Shaping an antibody Fv against a DUF1579 domain-containing protein

The binder covers a surface of loops and neighbouring strands, mixing hydrophobic and acidic side chains, on a DUF1579 domain-containing protein from a Gammaproteobacteria bacterium. Every structure here, and every gain, loss or tie, is a computational estimate rather than a measurement.

Target: MHKTPLLLLATLVLILSSQSCADSSSSLPSSSDGGEETIGDVGMGVIAQQSAGFDIMKKMVGNWEGELTQFTGNVINISSEFRMISGGNTISEKLVEDGVEMLTTYTDYDGELIVKHYCALGTEPVFKVQSVTDNSLSIVVDEAESGYNPEKDNYVNSMTWTINDSDPNQMTVGSTVYMDGELQSQRSIVKRVN

Starting Fv: VH: QVQLQETGGGLVQPGASMKLSCKASGFTFRYYRTYWVRQRPGQGLEWVAWIYPGINLMDYNDKVKGRATITRDTSSNTAYLQMSSLTSEDTAVYYCARKKGGIDYWGQGTTVTVSS VL: DIVLTQTPLTLPVSPGQRATISCRASQSLLNGKYNSLQWYQQKPGQPPKLLVYWATKLQSGVPARFSGSGSGTDFTLTIHPVEPEDFATYFCQQSLGSKPTFGGGTKLEIK

Structure prediction before any mutation:
């Protein structure tokens, strides 16, 4: 019998139904050696290619606390927990702003960073990378993919994380948000905690 | 259908406090700004405060800042306006309203009368 | 605060005619793509009713005889033709930034 266990459609279905039972919380095969480990039903020790944007997100894994200056001038407490999930190809962020919890996902797929934010404004914008440097990532809403426009919708337009050059446990987060057709700017400063 | 209903008006003595309520229905309350706008007898419209309930974001008219507090309860779809140190200048009809583009739905208003 | 000056204070017109109401802002209301200016109608004993938002956008359910125009600091509400139910007070309102303000109102009266 000659079933190819790597049929794209069958592998997708089998992954949804059975793939996770073999996985443990092992470290990613992020080694540059390429040698690996699990054989049988899975692609061999293929080293995942990761985007430069995802590499910035990996530096942010952990817990952060600080303050957000809202566009009204009010200052509120914020916190973020960034966790590696889904076998190392996704980072989740639990963002809390003045007690309001939100989720953002940062998925590395085929060398592209895709970001989706689940906003308390009731919108779920998808973002594309605008720029990456050694210590910063800027993303901007993909309006075509998200289906939003400023005339109808309130949504996060852009975000920029800048990790402090001299202290990687501090970063500044700038954001812009469409609120009733007007683009507003907000800024936070957060420190790694623990 | 979209509805906004104010309660809590009435006669109040100078120096006292008041708390107005705005019950919303027919739309997703947490996704839209709720405004408080007042109108003094024979006069125009004056913005008092607004709140964005889903993200607990708010602002106030400078004339009432320090003695006004806008809050919300998203589980009951209700916004509140509390004001202290009331004077005759606070005598007005108080409207709550929703913003979507402009302020597109208004309650019928509740009357606050501050007199000695 | 952004001051809105409406003119005229009182506008007598006959049904069937054109009414033009002006609103001038103390600073530009243009923010990116949109002018953050609205128009409302208010009849005695009633709450205001939104007519136009973002200077030119007609609110759903508002008759096409209402239109808004202008940009920057100078804005106009036009009613053509004026109908008997249009006699009311009209307010402009700005929403630039976080602190909205209203104009003083224009009373449209039957001539």
């Amino acid at each position: 019998m000659h079933k190819t266990p790597l049929l794209l459609l069958a592998t997708l279905v089998l992954i949804l139904s059975s793939q996770s039972c073999a996985d443990s919380s092992s470290s990613l095969p992020s080694s540059s050696d390429g040698g690996e480990e699990t054989i049988g039903d899975v692609g061999m020790g293929v080293i995942a290619q990761q985007s430069a944007g995802f590499d910035i997100m990996k530096k942010m894994v952990g817990n952060w606390e600080g303050e957000l200056t809202q566009f009204t001038g009010n200052v509120i407490n914020i916190s973020s927990e960034f966790r590696m999930i889904s076998g190392g190809n996704t980072i989740s962020e639990k963002l809390v702003e003045d007690g309001v919890e939100m989720l953002t996902t940062y998925t590395d797929y085929d060398g592209e960073l895709i970001v989706k934010h689940y906003c308390a404004l009731g919108t779920e914008p998808v973002f594309k990378v605008q720029s990456v440097t050694d210590n910063s990532l800027s993303i901007v809403v993909d309006e075509a993919e998200s289906g939003y426009n400023p005339e109808k919708d309130n949504y996060v337009n852009s975000m920029t994380w800048t990790i402090n050059d001299s202290d990687p446990n501090q970063m500044t987060v700038g954001s812009t948000v469409y609120m009733d057709g007007e683009l507003q700017s907000q800024r936070s400063i957060v420190k790694r905690v623990n | 259908q979209v509805q906004l209903q104010e309660t809590g008006g009435g006669l109040v003595q100078p120096g006292a406090s008041m708390k107005l309520s705005c019950k919303a229905s027919g739309f997703t309350f947490r996704y839209y700004r709720t405004y408080w706008v007042r109108q003094r007898p024979g006069q125009g419209l004056e913005w008092v405060a607004w709140i964005y309930p889903g993200i607990n974001l708010m602002d106030y008219n400078d004339k009432v800042k320090g003695r006004a507090t806008i809050t919300r309860d998203t589980s009951s779809n209700t916004a509140y306006l509390q004001m202290s140190s009331l004077t005759s200048e606070d005598t007005a009809v108080y409207y709550c309203a929703r913003k979507k583009g402009g302020i597109d739905y208004w309650g019928q208003g509740t009357t606050v009368t501050v007199s000695s | 605060d952004i001051v809105l000056t409406q003119t005229p204070l009182t506008l007598p017109v006959s049904p069937g005619q054109r009414a033009t109401i002006s609103c001038r802002a103390s600073q530009s209301l243009l923010n990116g793509k949109y002018n953050s200016l609205q128009w409302y109608q208010q009849k005695p004993g009633q709450p205001p009713k939104l007519l136009v938002y973002w200077a030119t956008k007609l609110q759903s359910g508002v008759p096409a005889r209402f239109s808004g125009s202008g940009s920057g600091t100078d804005f106009t509400l036009t009613i053509h033709p004026v109908e008997p139910e249009d006699f009311a007070t009209y307010f402009c309102q700005q929403s630039l930034g976080s602190k909205p303000t209203f104009g003083g109102g224009t009373k449209l009266e039957i001539k």

Binder residues are marked HC (heavy chain) or LC (light chain), and unmarked residues are the target's. Numbering runs sequentially along each chain, following no antibody scheme.

1. How does a mutant with HC G54P and LC K57G rank against the starting design? Prediction: about level. In CDR-H2, proline only grazes V100 and A120, as glycine does. In CDR-L2, removing the lysine removes a salt bridge to E151, while some heavy-chain contacts rearrange. That bridge may be dispensable, or its loss offset. Neither replacement is kept.

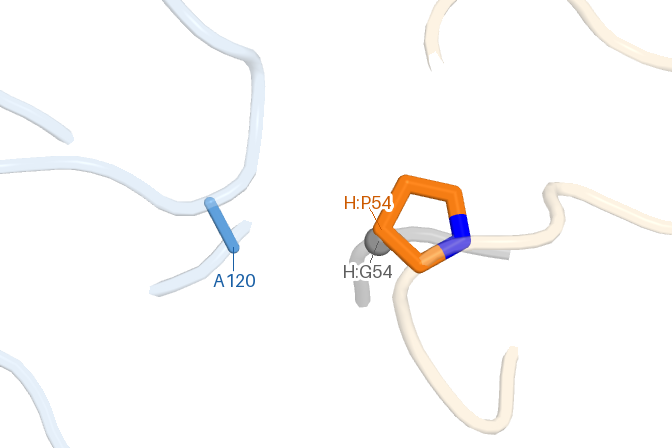
HC G54P near A120, with the old side chain gray, the new one orange and target residues blue. Dashes in these pictures mark polar contacts in a single prediction; the discussion ignores those that don't recur across predictions.

2. What do HC I55M and LC S98D do to recognition of the target? Prediction: it looks essentially the same. Methionine rests against A120 and L121 like the isoleucine it replaces, and the CDR-L3 aspartate keeps serine's contacts with F71 and T72. Neither finds a new partner, and both are dropped.

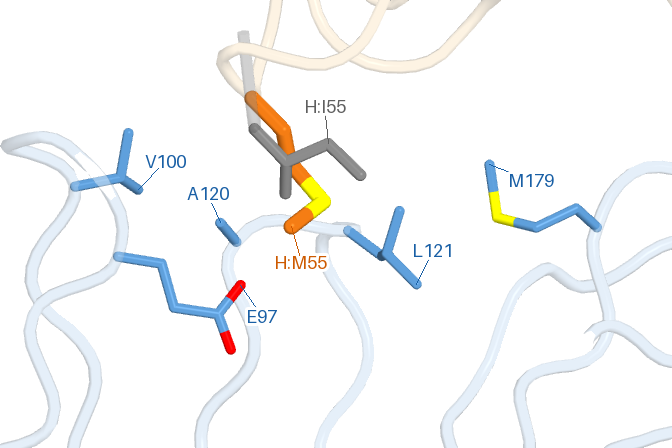
HC I55M with E97, V100, A120, L121 and M179.

3. Do HC G54R and HC K99R give the target a stronger partner? Prediction: yes. Where glycine offers almost nothing, HC R54 lies along L121 and hydrogen-bonds to the backbone of A120 and L121. In CDR-H3, HC R99 keeps lysine's contact with D180 and adds a salt bridge to E182. Arginine's reach and multiple hydrogen-bond donors plausibly suit both sites, though the credit cannot be divided. This becomes the best design so far.

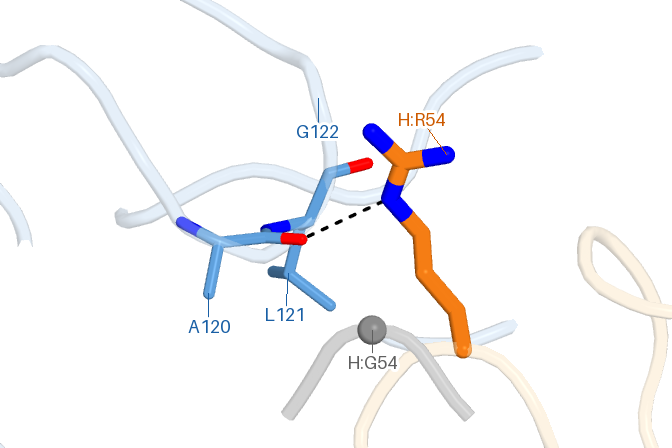
HC G54R with A120, L121 and G122.

4. Would a mutant with LC Y34I and LC G97V be preferred over the best design so far? Prediction: no, neither binds better. The CDR-L1 tyrosine touches and hydrogen-bonds to E151, whereas isoleucine leans on G181 and E182. In CDR-L3, valine loses glycine's backbone hydrogen bond to Q184. The whole pose shifts, blurring each replacement's effect, and the pair is set aside.

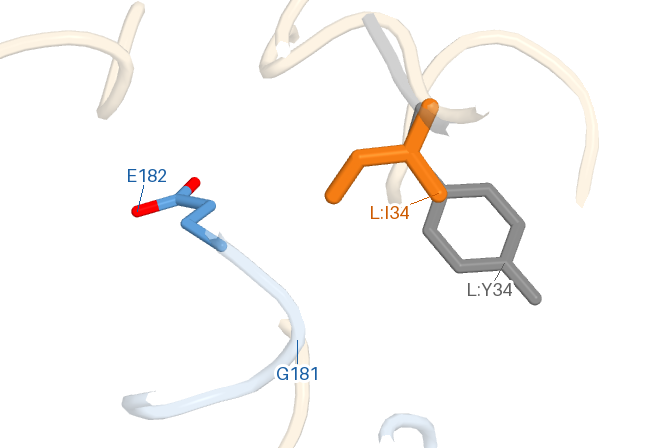
LC Y34I with G181 and E182, the old binder laid onto the new pose.

5. Where do HC R30T and HC R33S, both in CDR-H1, place the binder? Prediction: level with the best design so far. HC position 30 makes no lasting contact either way. HC S33 trades arginine's salt bridge with D180 for a hydrogen bond, suggesting that a neutral polar partner can serve this carboxylate. Both arginines stay.

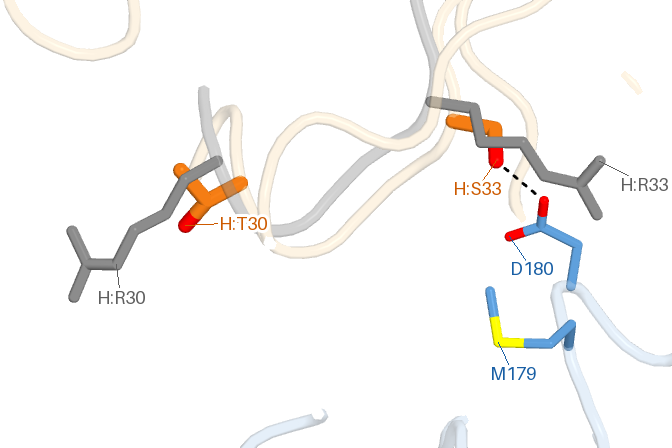
HC R33S and HC R30T with M179 and D180.

6. How does HC Y31D affect recognition? Prediction: it improves. At this stage the CDR-H1 tyrosine only brushes N154, and aspartate does the same, so the contacts do not explain the gain. As the sole replacement it earns the credit, and it joins the best design so far.

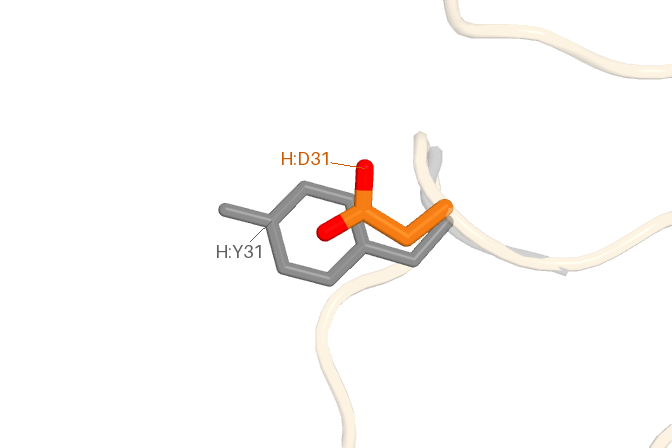
HC Y31D, with no target residue close enough to be drawn.

7. Is a mutant with HC R33I and HC I55Y a stronger partner? Prediction: no, a far weaker one. Isoleucine cannot replace the salt bridge to D180 and makes no lasting contact. The bulkier tyrosine meets L121 and M179 instead of A120. The pose shifts, HC Y52 and HC R54 come away from L121, and the latter loses its hydrogen bond to A120. An unpartnered carboxylate, crowding in CDR-H2, or both could be responsible. The mutant is discarded.

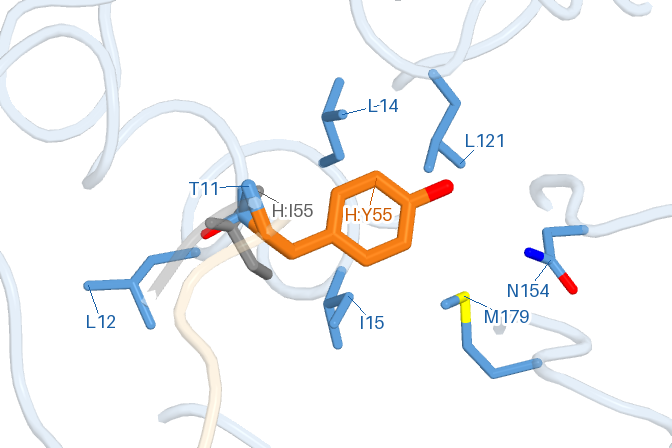
HC I55Y with L121, N154, M179 and nearby T11, L12, L14 and I15.

8. Would HC R54K be preferred for engaging the target? Prediction: no, the two are on a par. Lysine still lies against L121 and hydrogen-bonds to its backbone, giving up the bond to A120. A long, flexible side chain with a positive tip seems sufficient here. Arginine is retained.

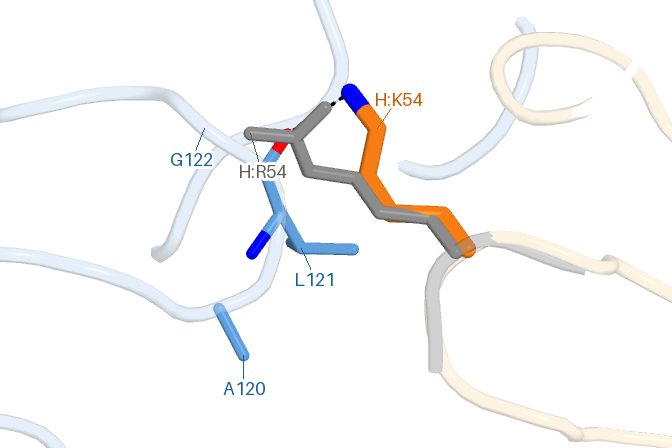
HC R54K with A120, L121 and G122.

9. How does HC R54K combined with LC G97W rank? Prediction: level with the best design so far. Lysine behaves as before, and tryptophan, despite its size, only skims E182 and Q184. Since lysine alone also ties, the large ring appears tolerated without adding anything. Neither is carried forward.

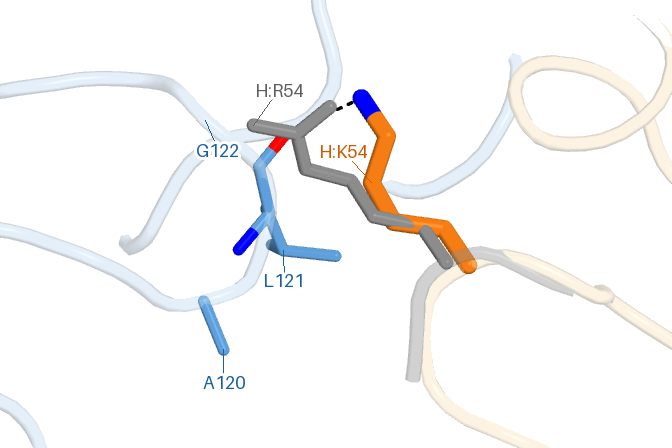
HC R54K in the double mutant, with A120, L121 and G122.

10. What happens to recognition with HC R54F and HC I55F? Prediction: it suffers greatly. HC F54 cannot donate arginine's hydrogen bonds to the target backbone and hardly reaches A120. HC F55 moves from A120 to L121 and M179, and HC Y52 loses L121. This echoes the tyrosine in mutant 7, so a ring at HC position 55 may displace its neighbour, although none is tested alone. Both replacements are dropped.

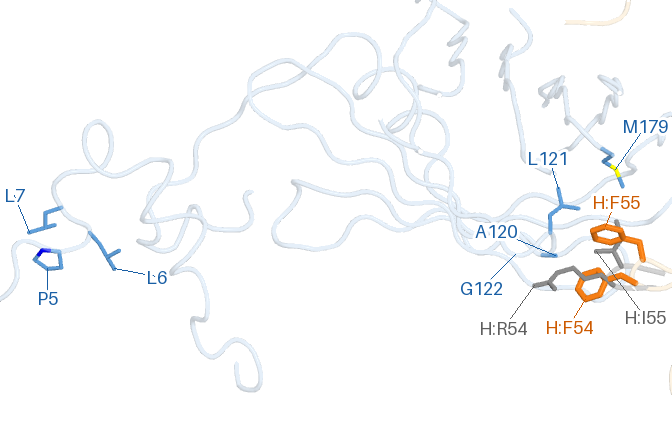
HC I55F and HC R54F with A120, L121, G122, M179 and nearby P5, L6 and L7.

11. Do HC M58L and LC Y34I make a stronger partner for the target? Prediction: yes. In CDR-H2, leucine forms a backbone hydrogen bond to N74, which methionine only brushes in the best design so far. LC I34 gives up E151 to settle against G181, and LC G97 gains a backbone hydrogen bond to E182. The replacements may help by reseating the loops. LC Y34I also appears in the tied mutant 4, with a different companion, so neither can be credited alone. Both are carried forward.

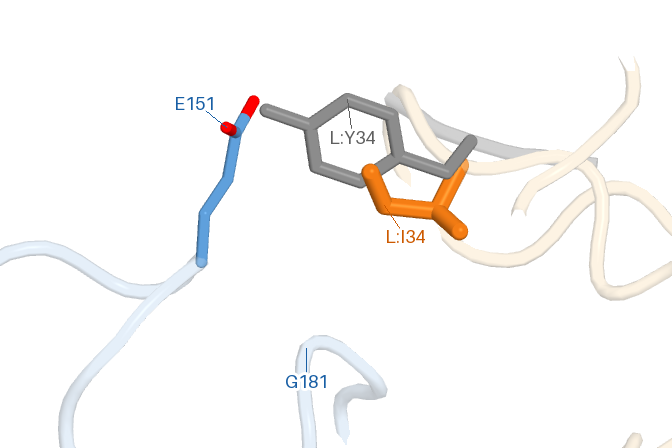
LC Y34I with E151 and G181.

12. Would HC L57R be favored over the best design so far? Prediction: no, it binds far worse. This CDR-H2 leucine nestles against Q70 and F71. With arginine, no reliable binding arrangement emerges, so there are no new contacts to read. A long, charged side chain probably fits poorly where a compact hydrophobic one sits. Leucine stays.

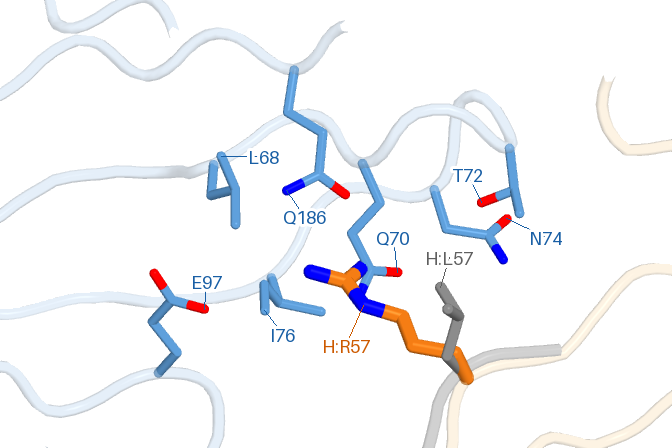
HC L57R with Q70, T72, N74 and E97, the mutant laid onto the earlier design's pose.

13. Where does LC N31W rank? Prediction: below the best design so far. The CDR-L1 asparagine touches E182 and L183 and hydrogen-bonds to the L183 backbone. Tryptophan keeps both interactions with L183 but loses E182, suggesting that a small polar side chain fits better beside this glutamate. The replacement is not kept.

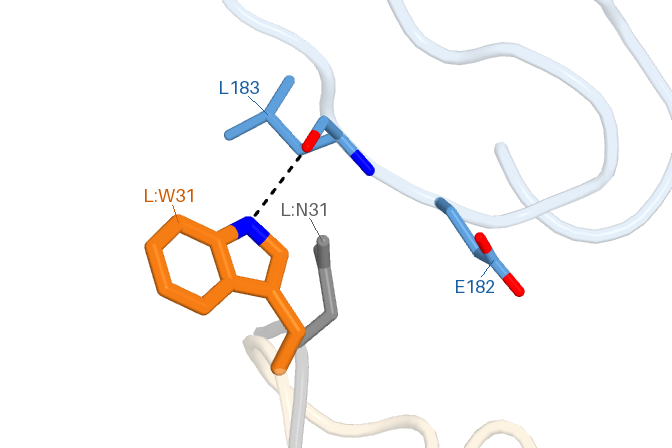
LC N31W with E182 and L183.

14. How does LC I34V change recognition? Prediction: it stays about the same. Valine rests on G181 just as isoleucine does, so the extra carbon seems to matter little. Isoleucine remains.

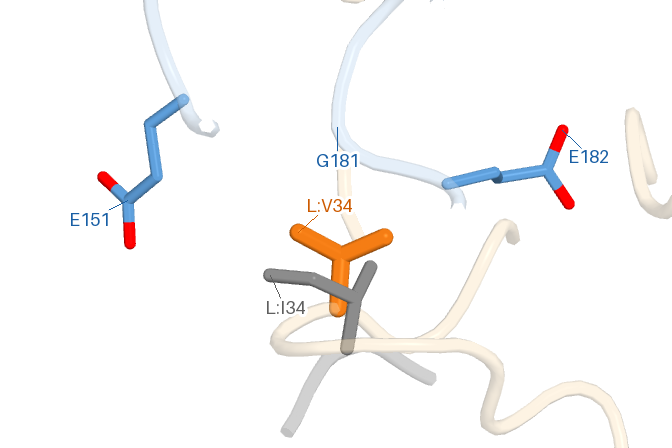
LC I34V with E151, G181 and E182.

The best design overall is mutant 11, carrying HC Y31D, HC G54R, HC M58L, HC K99R and LC Y34I. It is predicted to bind far better than the start, with a confidently modelled interface.

Final Fv: VH: QVQLQETGGGLVQPGASMKLSCKASGFTFRDYRTYWVRQRPGQGLEWVAWIYPRINLLDYNDKVKGRATITRDTSSNTAYLQMSSLTSEDTAVYYCARRKGGIDYWGQGTTVTVSS VL: DIVLTQTPLTLPVSPGQRATISCRASQSLLNGKINSLQWYQQKPGQPPKLLVYWATKLQSGVPARFSGSGSGTDFTLTIHPVEPEDFATYFCQQSLGSKPTFGGGTKLEIK

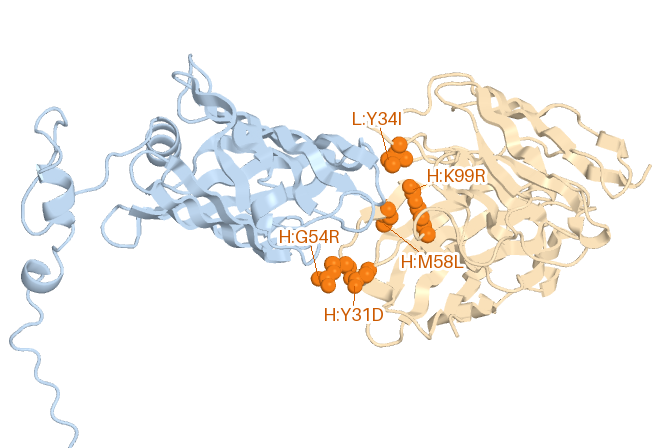
The whole final complex, with the target pale blue, the binder pale orange and side chains that differ from the start as orange spheres.

What does this target want from a binder? Around Q70, F71 and T72, the predictions favor hydrophobic cover from HC W50 and HC L57, with HC L58 bonding through backbone to N74. Around A120, L121 and M179, they favor HC Y52, arginine or lysine at HC position 54, and a non-aromatic hydrophobic residue at HC position 55. Aspartate is preferred to tyrosine at HC position 31, for reasons unclear.

Along D180 to L183, the favored design offers polar partners: HC R33, HC R99, LC N31 and LC S36. Isoleucine or valine at LC position 34 covers G181, while LC W54 and LC K57 meet E151.

The predictions argue against arginine at HC position 57 and tryptophan at LC position 31. More tentatively, because these replacements come only in pairs, they disfavor rings at HC positions 54 and 55 and a nonpolar residue at HC position 33, facing D180.